Engineer: The target is a 4-vinyl reductase 4VR domain-containing protein from Candidatus Lokiarchaeota: MDRKLMEEMLTRMKLHLLKGEDIGNLKVGALFALGEQLSAIFYYVGHELGSKIEIENGPITEIGQIIAKFIEITQQYHLGEIIIDEQDNGHITFHLADCNSCKDLPVATPSDNSFCSFEAGVFAGIVERMSNKRCFAQELECRLQGRASHCQFMIVIPTD

The starting design is a 63-residue minibinder: QKTLKDASKKVMIAIILMILIRYLYKNGFITEEEAKELVKEAVKGLSDEEKKEAFDLFRRYFQ

In silico complex, binder last:
């Protein structure tokens, strides 16, 4: 990765922070600097944040309790309002009613398939923290691509 | 004692930036001096109390 691109990314991120408070402005600034590596880096950063969330008790095994706590934590950290689309013992599919990353950004903003990789990382980290299992998350649809009305995600929770 | 759930939006954004800066430093994308400069910019808009909160929380959870 070119040092000049890294400096430009950080400069643009600072400028976006001065103009607004939303994580979406931060990610737009980083997109111009990082390109193809943006998704992996923001997923890692989100996962670090999410995996450190405090839970009141030990690991939670019941999927309904995991989902209830997941929704509560997501609201506390201002990541958006979770609406569950589908669930079973190994998968949670949901969308954000108000995604803080993209709520104020125009549709068809140039982006890769994973503009909300930071959020995916946070969600995986949170569920991983609660379940004590190595979880993965993926953005299935992004509002900014112009094909869906909301950002939709899936979390994979390993069974045994 | 304050936890991550007690942090304001501005403090949380500063913490997120510090995690990113640490990742960049640890993986050799930036030098220690560049990381220090970037941390100063990441907390620039915070009050002294918010800066203390951000650094205390970062040290506790992400050191």
């Amino acid at each position: 990765m070119d040092r000049k691109l890294m400096e430009e990314m950080l400069t643009r991120m600072k400028l976006h922070l001065l103009k607004g408070e939303d994580i979406g402005n931060l990610k737009v600034g980083a997109l111009f600097a990082l390109g193809e590596q943006l998704s992996a880096i923001f997923y890692y950063v989100g996962h670090e944040l999410g995996s450190k969330i405090e839970i009141e008790n030990g690991p939670i095994t019941e999927i309904g309790q995991i989902i209830a706590k997941f929704i509560e934590i997501t609201q506390q950290y201002h990541l958006g309002e979770i609406i569950i689309d589908e669930q079973d013992n190994g998968h949670i599919t949901f969308h954000l009613a108000d995604c803080n990353s993209c709520k104020d950004l125009p549709v068809a903003t140039p982006s890769d398939n994973s503009f909300c990789s930071f959020e995916a990382g946070v969600f995986a980290g949170i569920v991983e923290r609660m379940s004590n299992k190595r979880c993965f998350a993926q953005e299935l649809e992004c509002r900014l691509q112009g094909r869906a009305s909301h950002c939709q995600f899936m979390i994979v929770i390993p069974t045994d | 004692q304050k936890t991550l759930k007690d942090a304001s939006k501005k403090v949380m954004i500063a913490i997120i930036l510090m995690i990113l800066i640490r990742y960049l430093y640890k993986n050799g994308f930036i030098t220690e001096e560049e990381a220090k400069e970037l941390v100063k910019e990441a907390v620039k808009g915070l009050s002294d109390e918010e800066k203390k909160e951000a650094f205390d929380l970062f040290r506790r959870y992400f050191q």

How does it sit?

Analyst: Its first helix lays M12, I16, L17, I19, L20 and Y23 against a largely nonpolar, helical face of the target. Helices 2 and 3 and the loops add contacts around it, and salt bridges reach target R3, D22 and E48. All structures and outcomes here are computed, with no experiment to confirm them.

Engineer: What does the binder mutant I19Y/L24I do?

Analyst: Both sites are in helix 1. I19 rests on target V45, E48 and L49, while L24 only grazes target M6, M9 and L10. The mutant ranks far lower, with no reliable pose. Tyrosine may be too bulky here, though either replacement could be responsible.

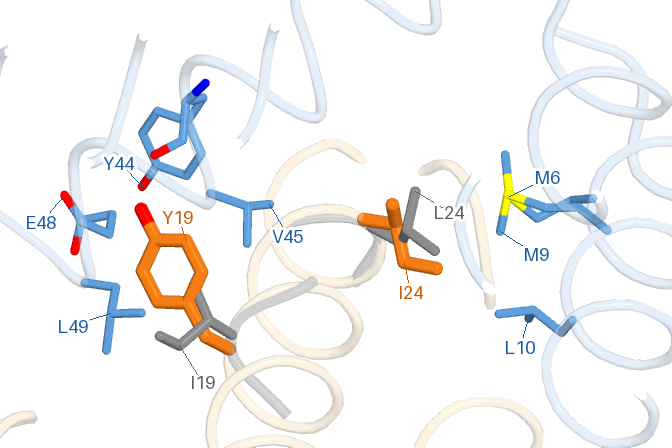
I19Y/L24I overlaid on the earlier pose near target M6, V45 and L49, with old side chains gray, new ones orange and target residues blue. Here and below, any dashes link polar atoms that lie close in one sampled model; some don't hold up in repeat predictions, and the text doesn't count them.

Engineer: And F62Q, in helix 3?

Analyst: F62 lies against target E48, L49 and K52. Glutamine underperforms badly in silico, leaving the binder's placement uncertain. The ring probably covers leucine and the carbon stems of the charged residues better than an amide can.

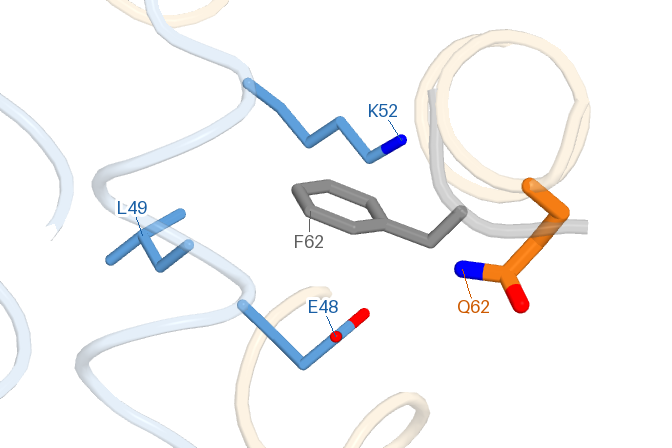
F62Q overlaid on the earlier pose, with target E48, L49 and K52.

Engineer: What about R22Y?

Analyst: In helix 1, R22 forms a salt bridge with target E48. This mutant ranks lower. No dependable pose emerges, perhaps because neutral tyrosine cannot replace the charge pairing.

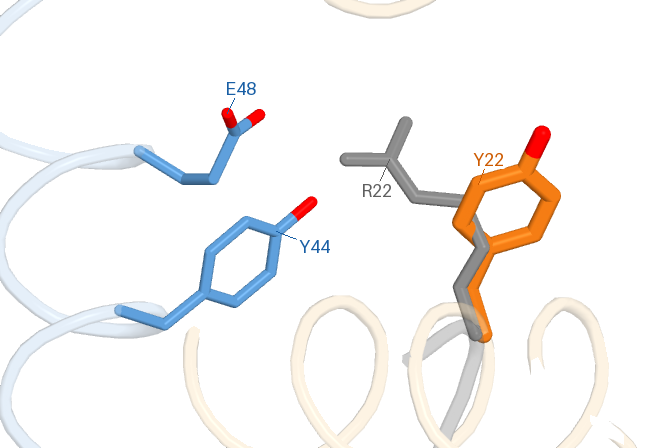
R22Y overlaid on the earlier pose, with target Y44 and E48.

Engineer: How does I13Q/F29Y fare?

Analyst: I13 in helix 1 brushes target L17 and E21, and loop residue F29 sits on target M1 and M6. The pair outperforms the start in silico and becomes the working design. Q13 hydrogen-bonds to the target's E21 backbone and contacts its D22. Y29 keeps both methionines and adds a hydrogen bond to target Q37. Either new polar contact could explain the gain.

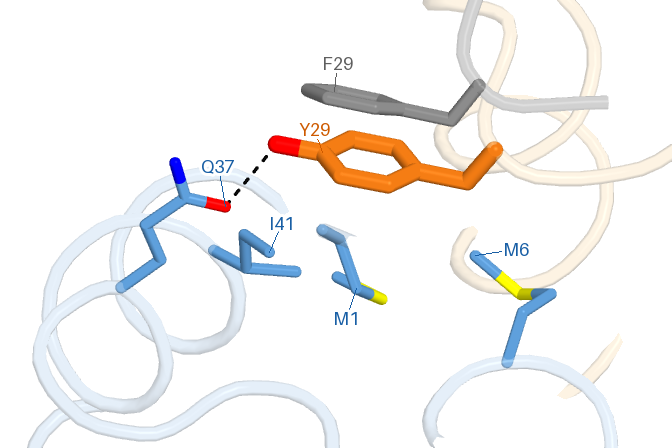
F29Y with target M1, M6, Q37 and I41.

Engineer: What if K44E reverses a charge in helix 2?

Analyst: In the working design, K44 leans on target L18. The ranking is essentially unchanged, so K44 stays. Glutamate finds no lasting partner, which suggests the contact is dispensable.

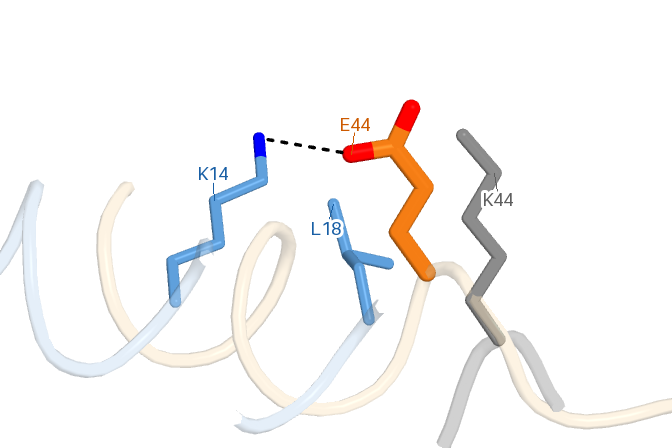
K44E with target K14 and L18.

Engineer: And L4Y/L38F?

Analyst: L4, in the opening loop, touches target Y77, and L38 in helix 2 touches target L10 and K14. The mutant falls far lower in rank and has no convincing pose. Either ring might crowd its site.

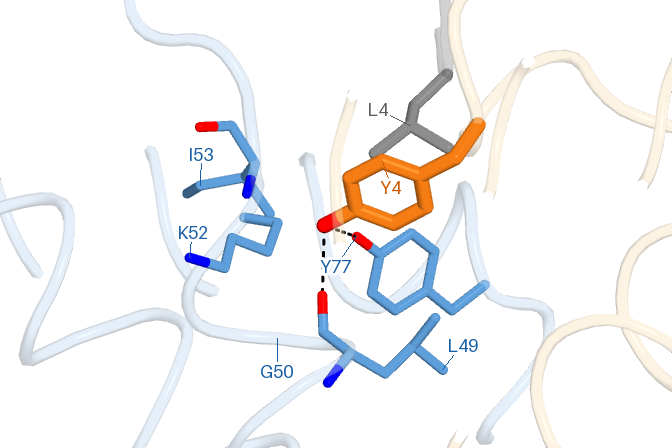
L4Y with target L49, K52, I53 and Y77.

Engineer: What happens with Y29L/E37M?

Analyst: Y29 contacts target M1, M6 and Q37, while E37 in helix 2 makes a salt bridge with target K14. This one underperforms in silico. L29 retains only target M1, and M37 has no steady contact. Losing the ring, the charge pair or both could account for it.

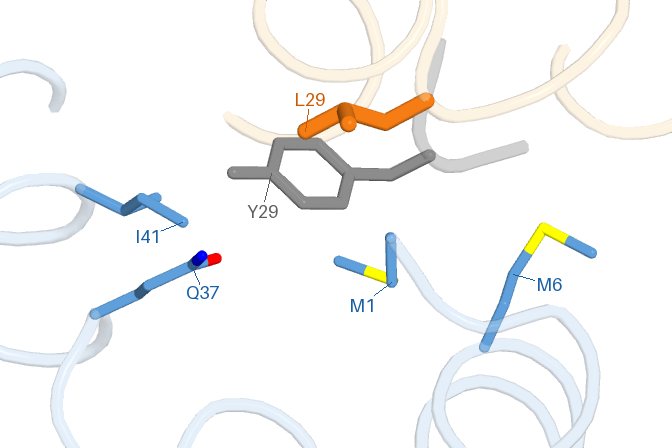
Y29L with target M1, M6, Q37 and I41.

Engineer: How about Y23E?

Analyst: Y23 in helix 1 nestles against target I41 and Y44. Glutamate ranks lower. It touches target Y44 and V45 but sits near target E48, so like charges probably repel beside a nonpolar patch.

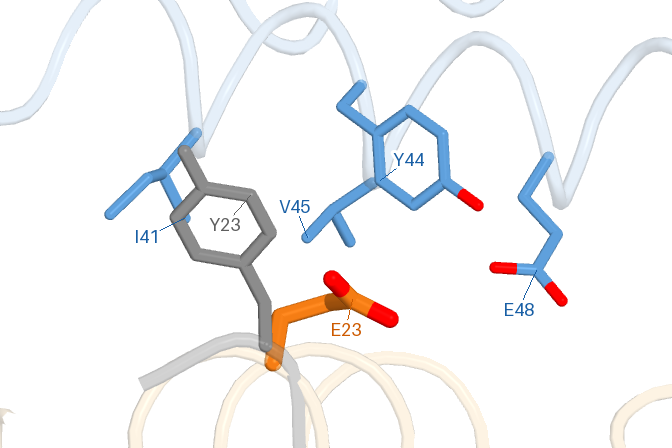
Y23E with target I41, Y44, V45 and E48.

Engineer: And R22L/K44R?

Analyst: R22 pairs with target E48, and K44 touches target L18. The mutant underperforms heavily in silico, without a trustworthy pose. Since position 44 tolerates even a charge reversal and R22Y also ranks lower, losing R22 is the likelier cause.

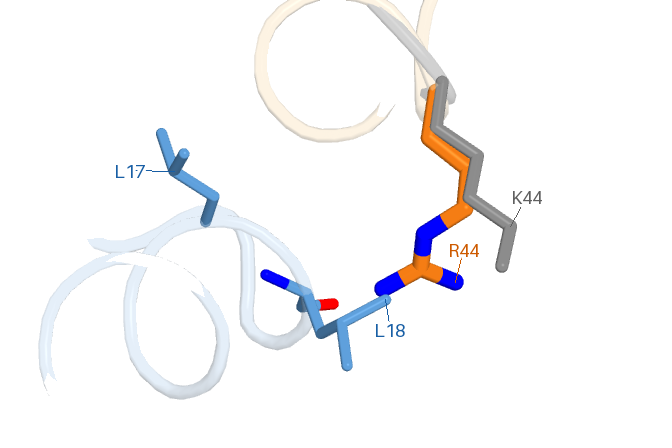
K44R overlaid on the earlier pose, with target L17 and L18.

Engineer: What does I16L/L38V do?

Analyst: I16 in helix 1 fits against target L49 and F118, and L38 against target L10 and K14. It ranks much lower, and its placement is unresolved. Both sites stay nonpolar, so shape may matter: a branch moves at 16, and valine is shorter and less suited to a helix.

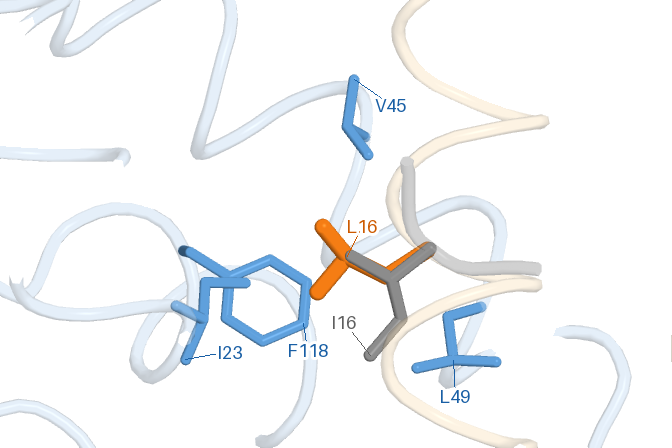
I16L with target I23, V45, L49 and F118.

Engineer: What about L20G/Y23N?

Analyst: L20 in helix 1 currently meets target F42 and V45, while Y23 covers target I41 and Y44. The drop in rank is large, and no credible pose remains. The pair likely strips away nonpolar surface, and glycine may also loosen the helix.

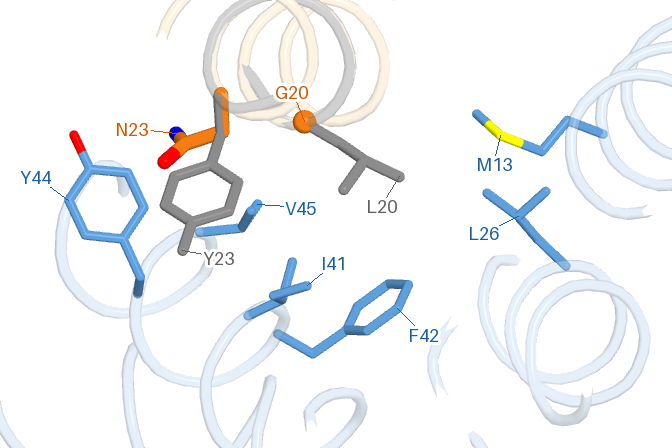
L20G/Y23N overlaid on the earlier pose, with target I41, F42, Y44 and V45.

Engineer: And Y29D alone?

Analyst: Y29 lies on target M1 and M6 and hydrogen-bonds to target Q37. Aspartate underperforms by a wide margin in silico. It still touches both methionines, but the hydrogen bond goes, as does binder E37's salt bridge with target K14. A small charged group probably suits methionines poorly compared with a ring.

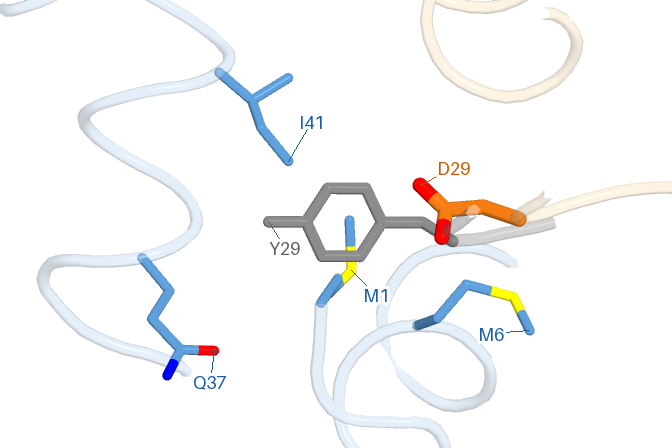
Y29D with target M1, M6, Q37 and I41.

Engineer: How does Y23V/L24I compare?

Analyst: Y23 contacts target I41 and Y44, and L24 now contacts target M9 and M13. The mutant ranks about level and is not carried forward. V23 meets target Y44 and V45, and I24 meets target M6 and M9. Nonpolar character may be enough at both sites. That also points to I19Y as the problem in the first mutant.

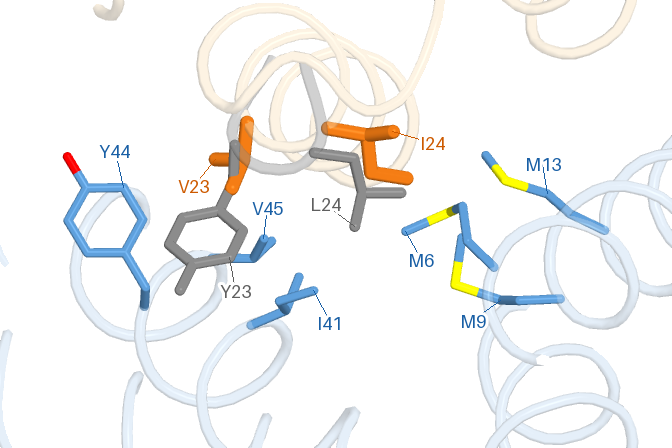
Y23V/L24I with target M6, M9, M13, I41, Y44 and V45.

Engineer: What about K9P/L38N?

Analyst: K9, early in helix 1, forms a salt bridge with target D22 but lies near the like-charged target K103. L38 rests on target L10 and K14. The mutant ranks higher, and both replacements enter the working design. P9 makes no stable contact, while N38 hydrogen-bonds to target K14. Binder L17, L20 and L24 also pick up target M13, M9 and M6, respectively. Relieved repulsion, the hydrogen bond or shifted packing could each contribute.

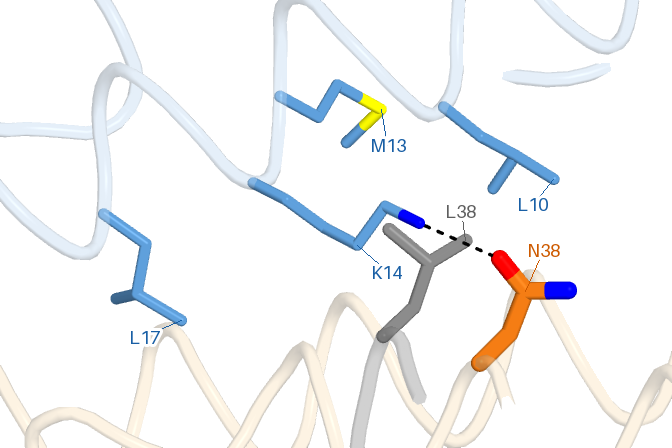
L38N with target L10, M13, K14 and L17.

Engineer: And L17E/I19Y?

Analyst: Binder L17 in helix 1 touches target M13 and the target's own L17, while I19 touches target V45, E48 and L49. This underperforms severely in silico, yielding no firm pose. Burying a charge is probably costly, but I19Y is already suspect, so the effects cannot be separated.

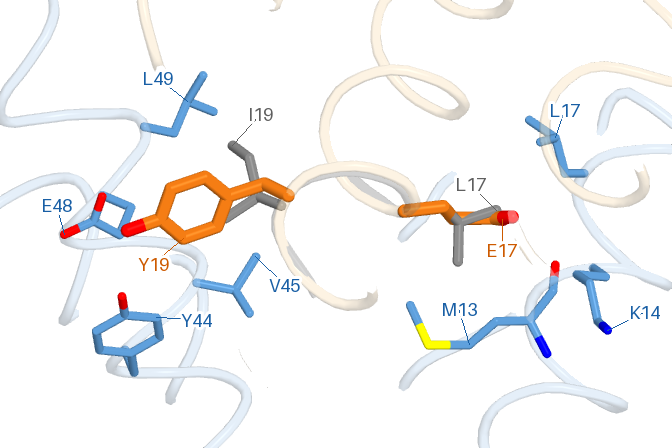
L17E/I19Y overlaid on the earlier pose, with target M13, L17, V45 and L49.

Engineer: What does L17M do?

Analyst: The leucine sits on target M13 and L17. Methionine outperforms it in silico and joins the working design. Its partners are the same, so the contacts don't explain the gain. A flexible, unbranched chain may simply fit better.

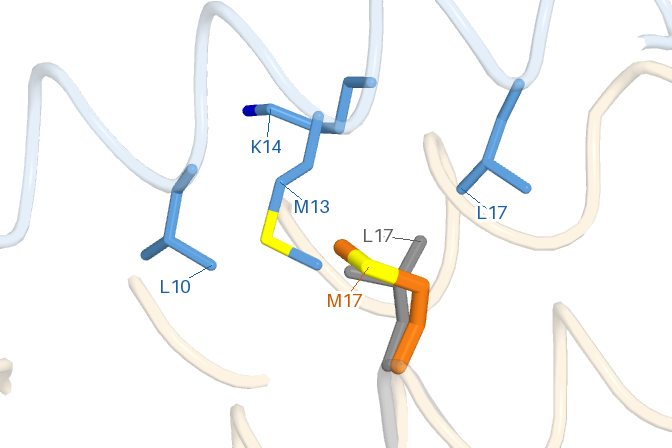
L17M with target L10, M13, K14 and L17.

Engineer: And M17P?

Analyst: M17 covers that same pair, target M13 and L17. Proline ranks far lower. It touches both, but binder Q13 loses its contact with target L17 and a hydrogen bond to the target's D22 backbone. Lacking a backbone amide hydrogen, proline probably distorts the middle of the helix, whereas position 9 is near its start.

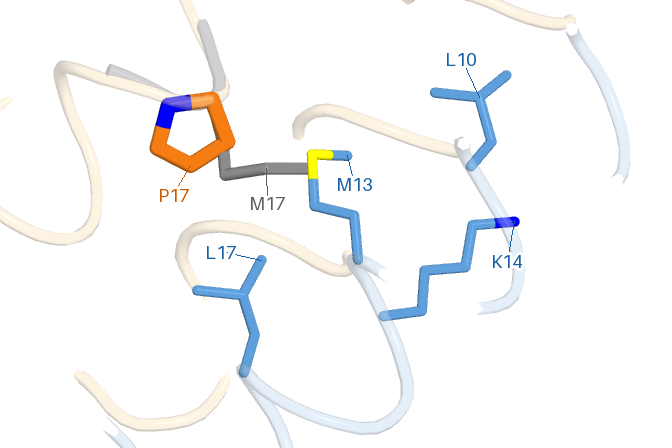
M17P with target L10, M13, K14 and L17.

Engineer: What about L20Q/Y23D?

Analyst: L20 now lies against target M9, M13 and V45, and Y23 against target I41 and Y44. The mutant underperforms sharply in silico, with no settled pose. Polar groups probably suit this greasy surface poorly, and aspartate could be repelled by target E48.

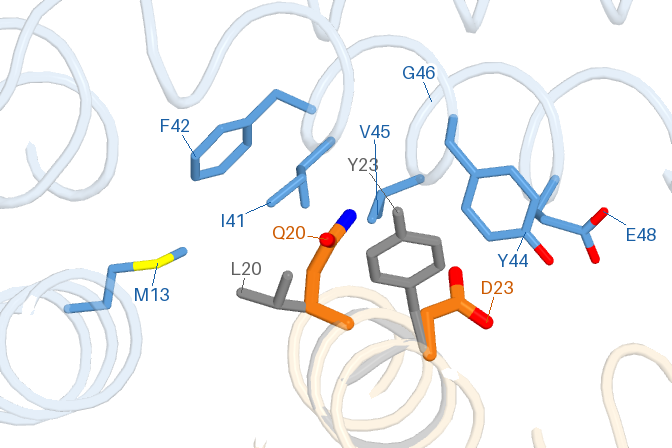
L20Q/Y23D overlaid on the earlier pose, with target M13, I41, Y44, V45 and E48.

Engineer: Which design is best overall?

Analyst: The one carrying K9P/I13Q/L17M/F29Y/L38N, which ranks far higher than the start and has a confidently predicted interface: QKTLKDASPKVMQAIIMMILIRYLYKNGYITEEEAKENVKEAVKGLSDEEKKEAFDLFRRYFQ

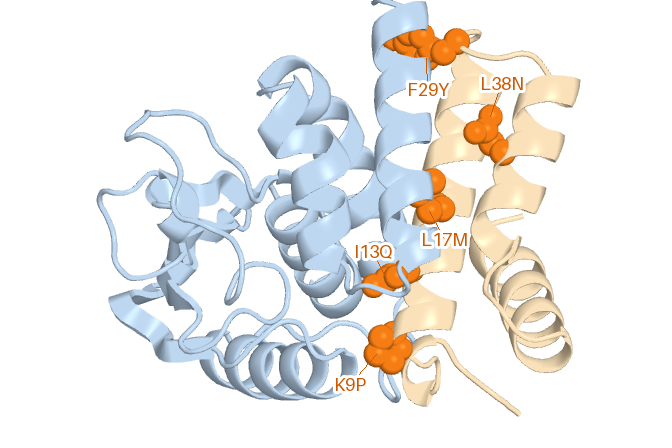
The final complex, with the target pale blue, the binder pale orange and side chains that differ from the start as orange spheres.

Engineer: So what does this target want from a binder?

Analyst: The predictions favor a nonpolar face on an intact helix 1. Binder I16 and I19 cover the area around target V45, L49 and F118, while L20 and L24 meet its M6, M9 and M13. Against target M13 and L17, methionine is preferred at binder position 17. Position 23 takes tyrosine or, alongside L24I, valine. Rings are favored at binder position 29, over target M1 and M6, and at 62, over target L49 and K52.

Around that core, the best design has Q13 hydrogen-bonding to the target's E21 and D22 backbone and N38 to its K14, though neither replacement is tested alone. Binder R22 appears worth keeping, even though its salt bridge is not among the final contacts.

The predictions disfavor acidic residues at binder positions 23 and 29, glutamine at 62 and proline in the middle of helix 1. Paired replacements also argue, less directly, against tyrosine at 19 and glycine or glutamine at 20.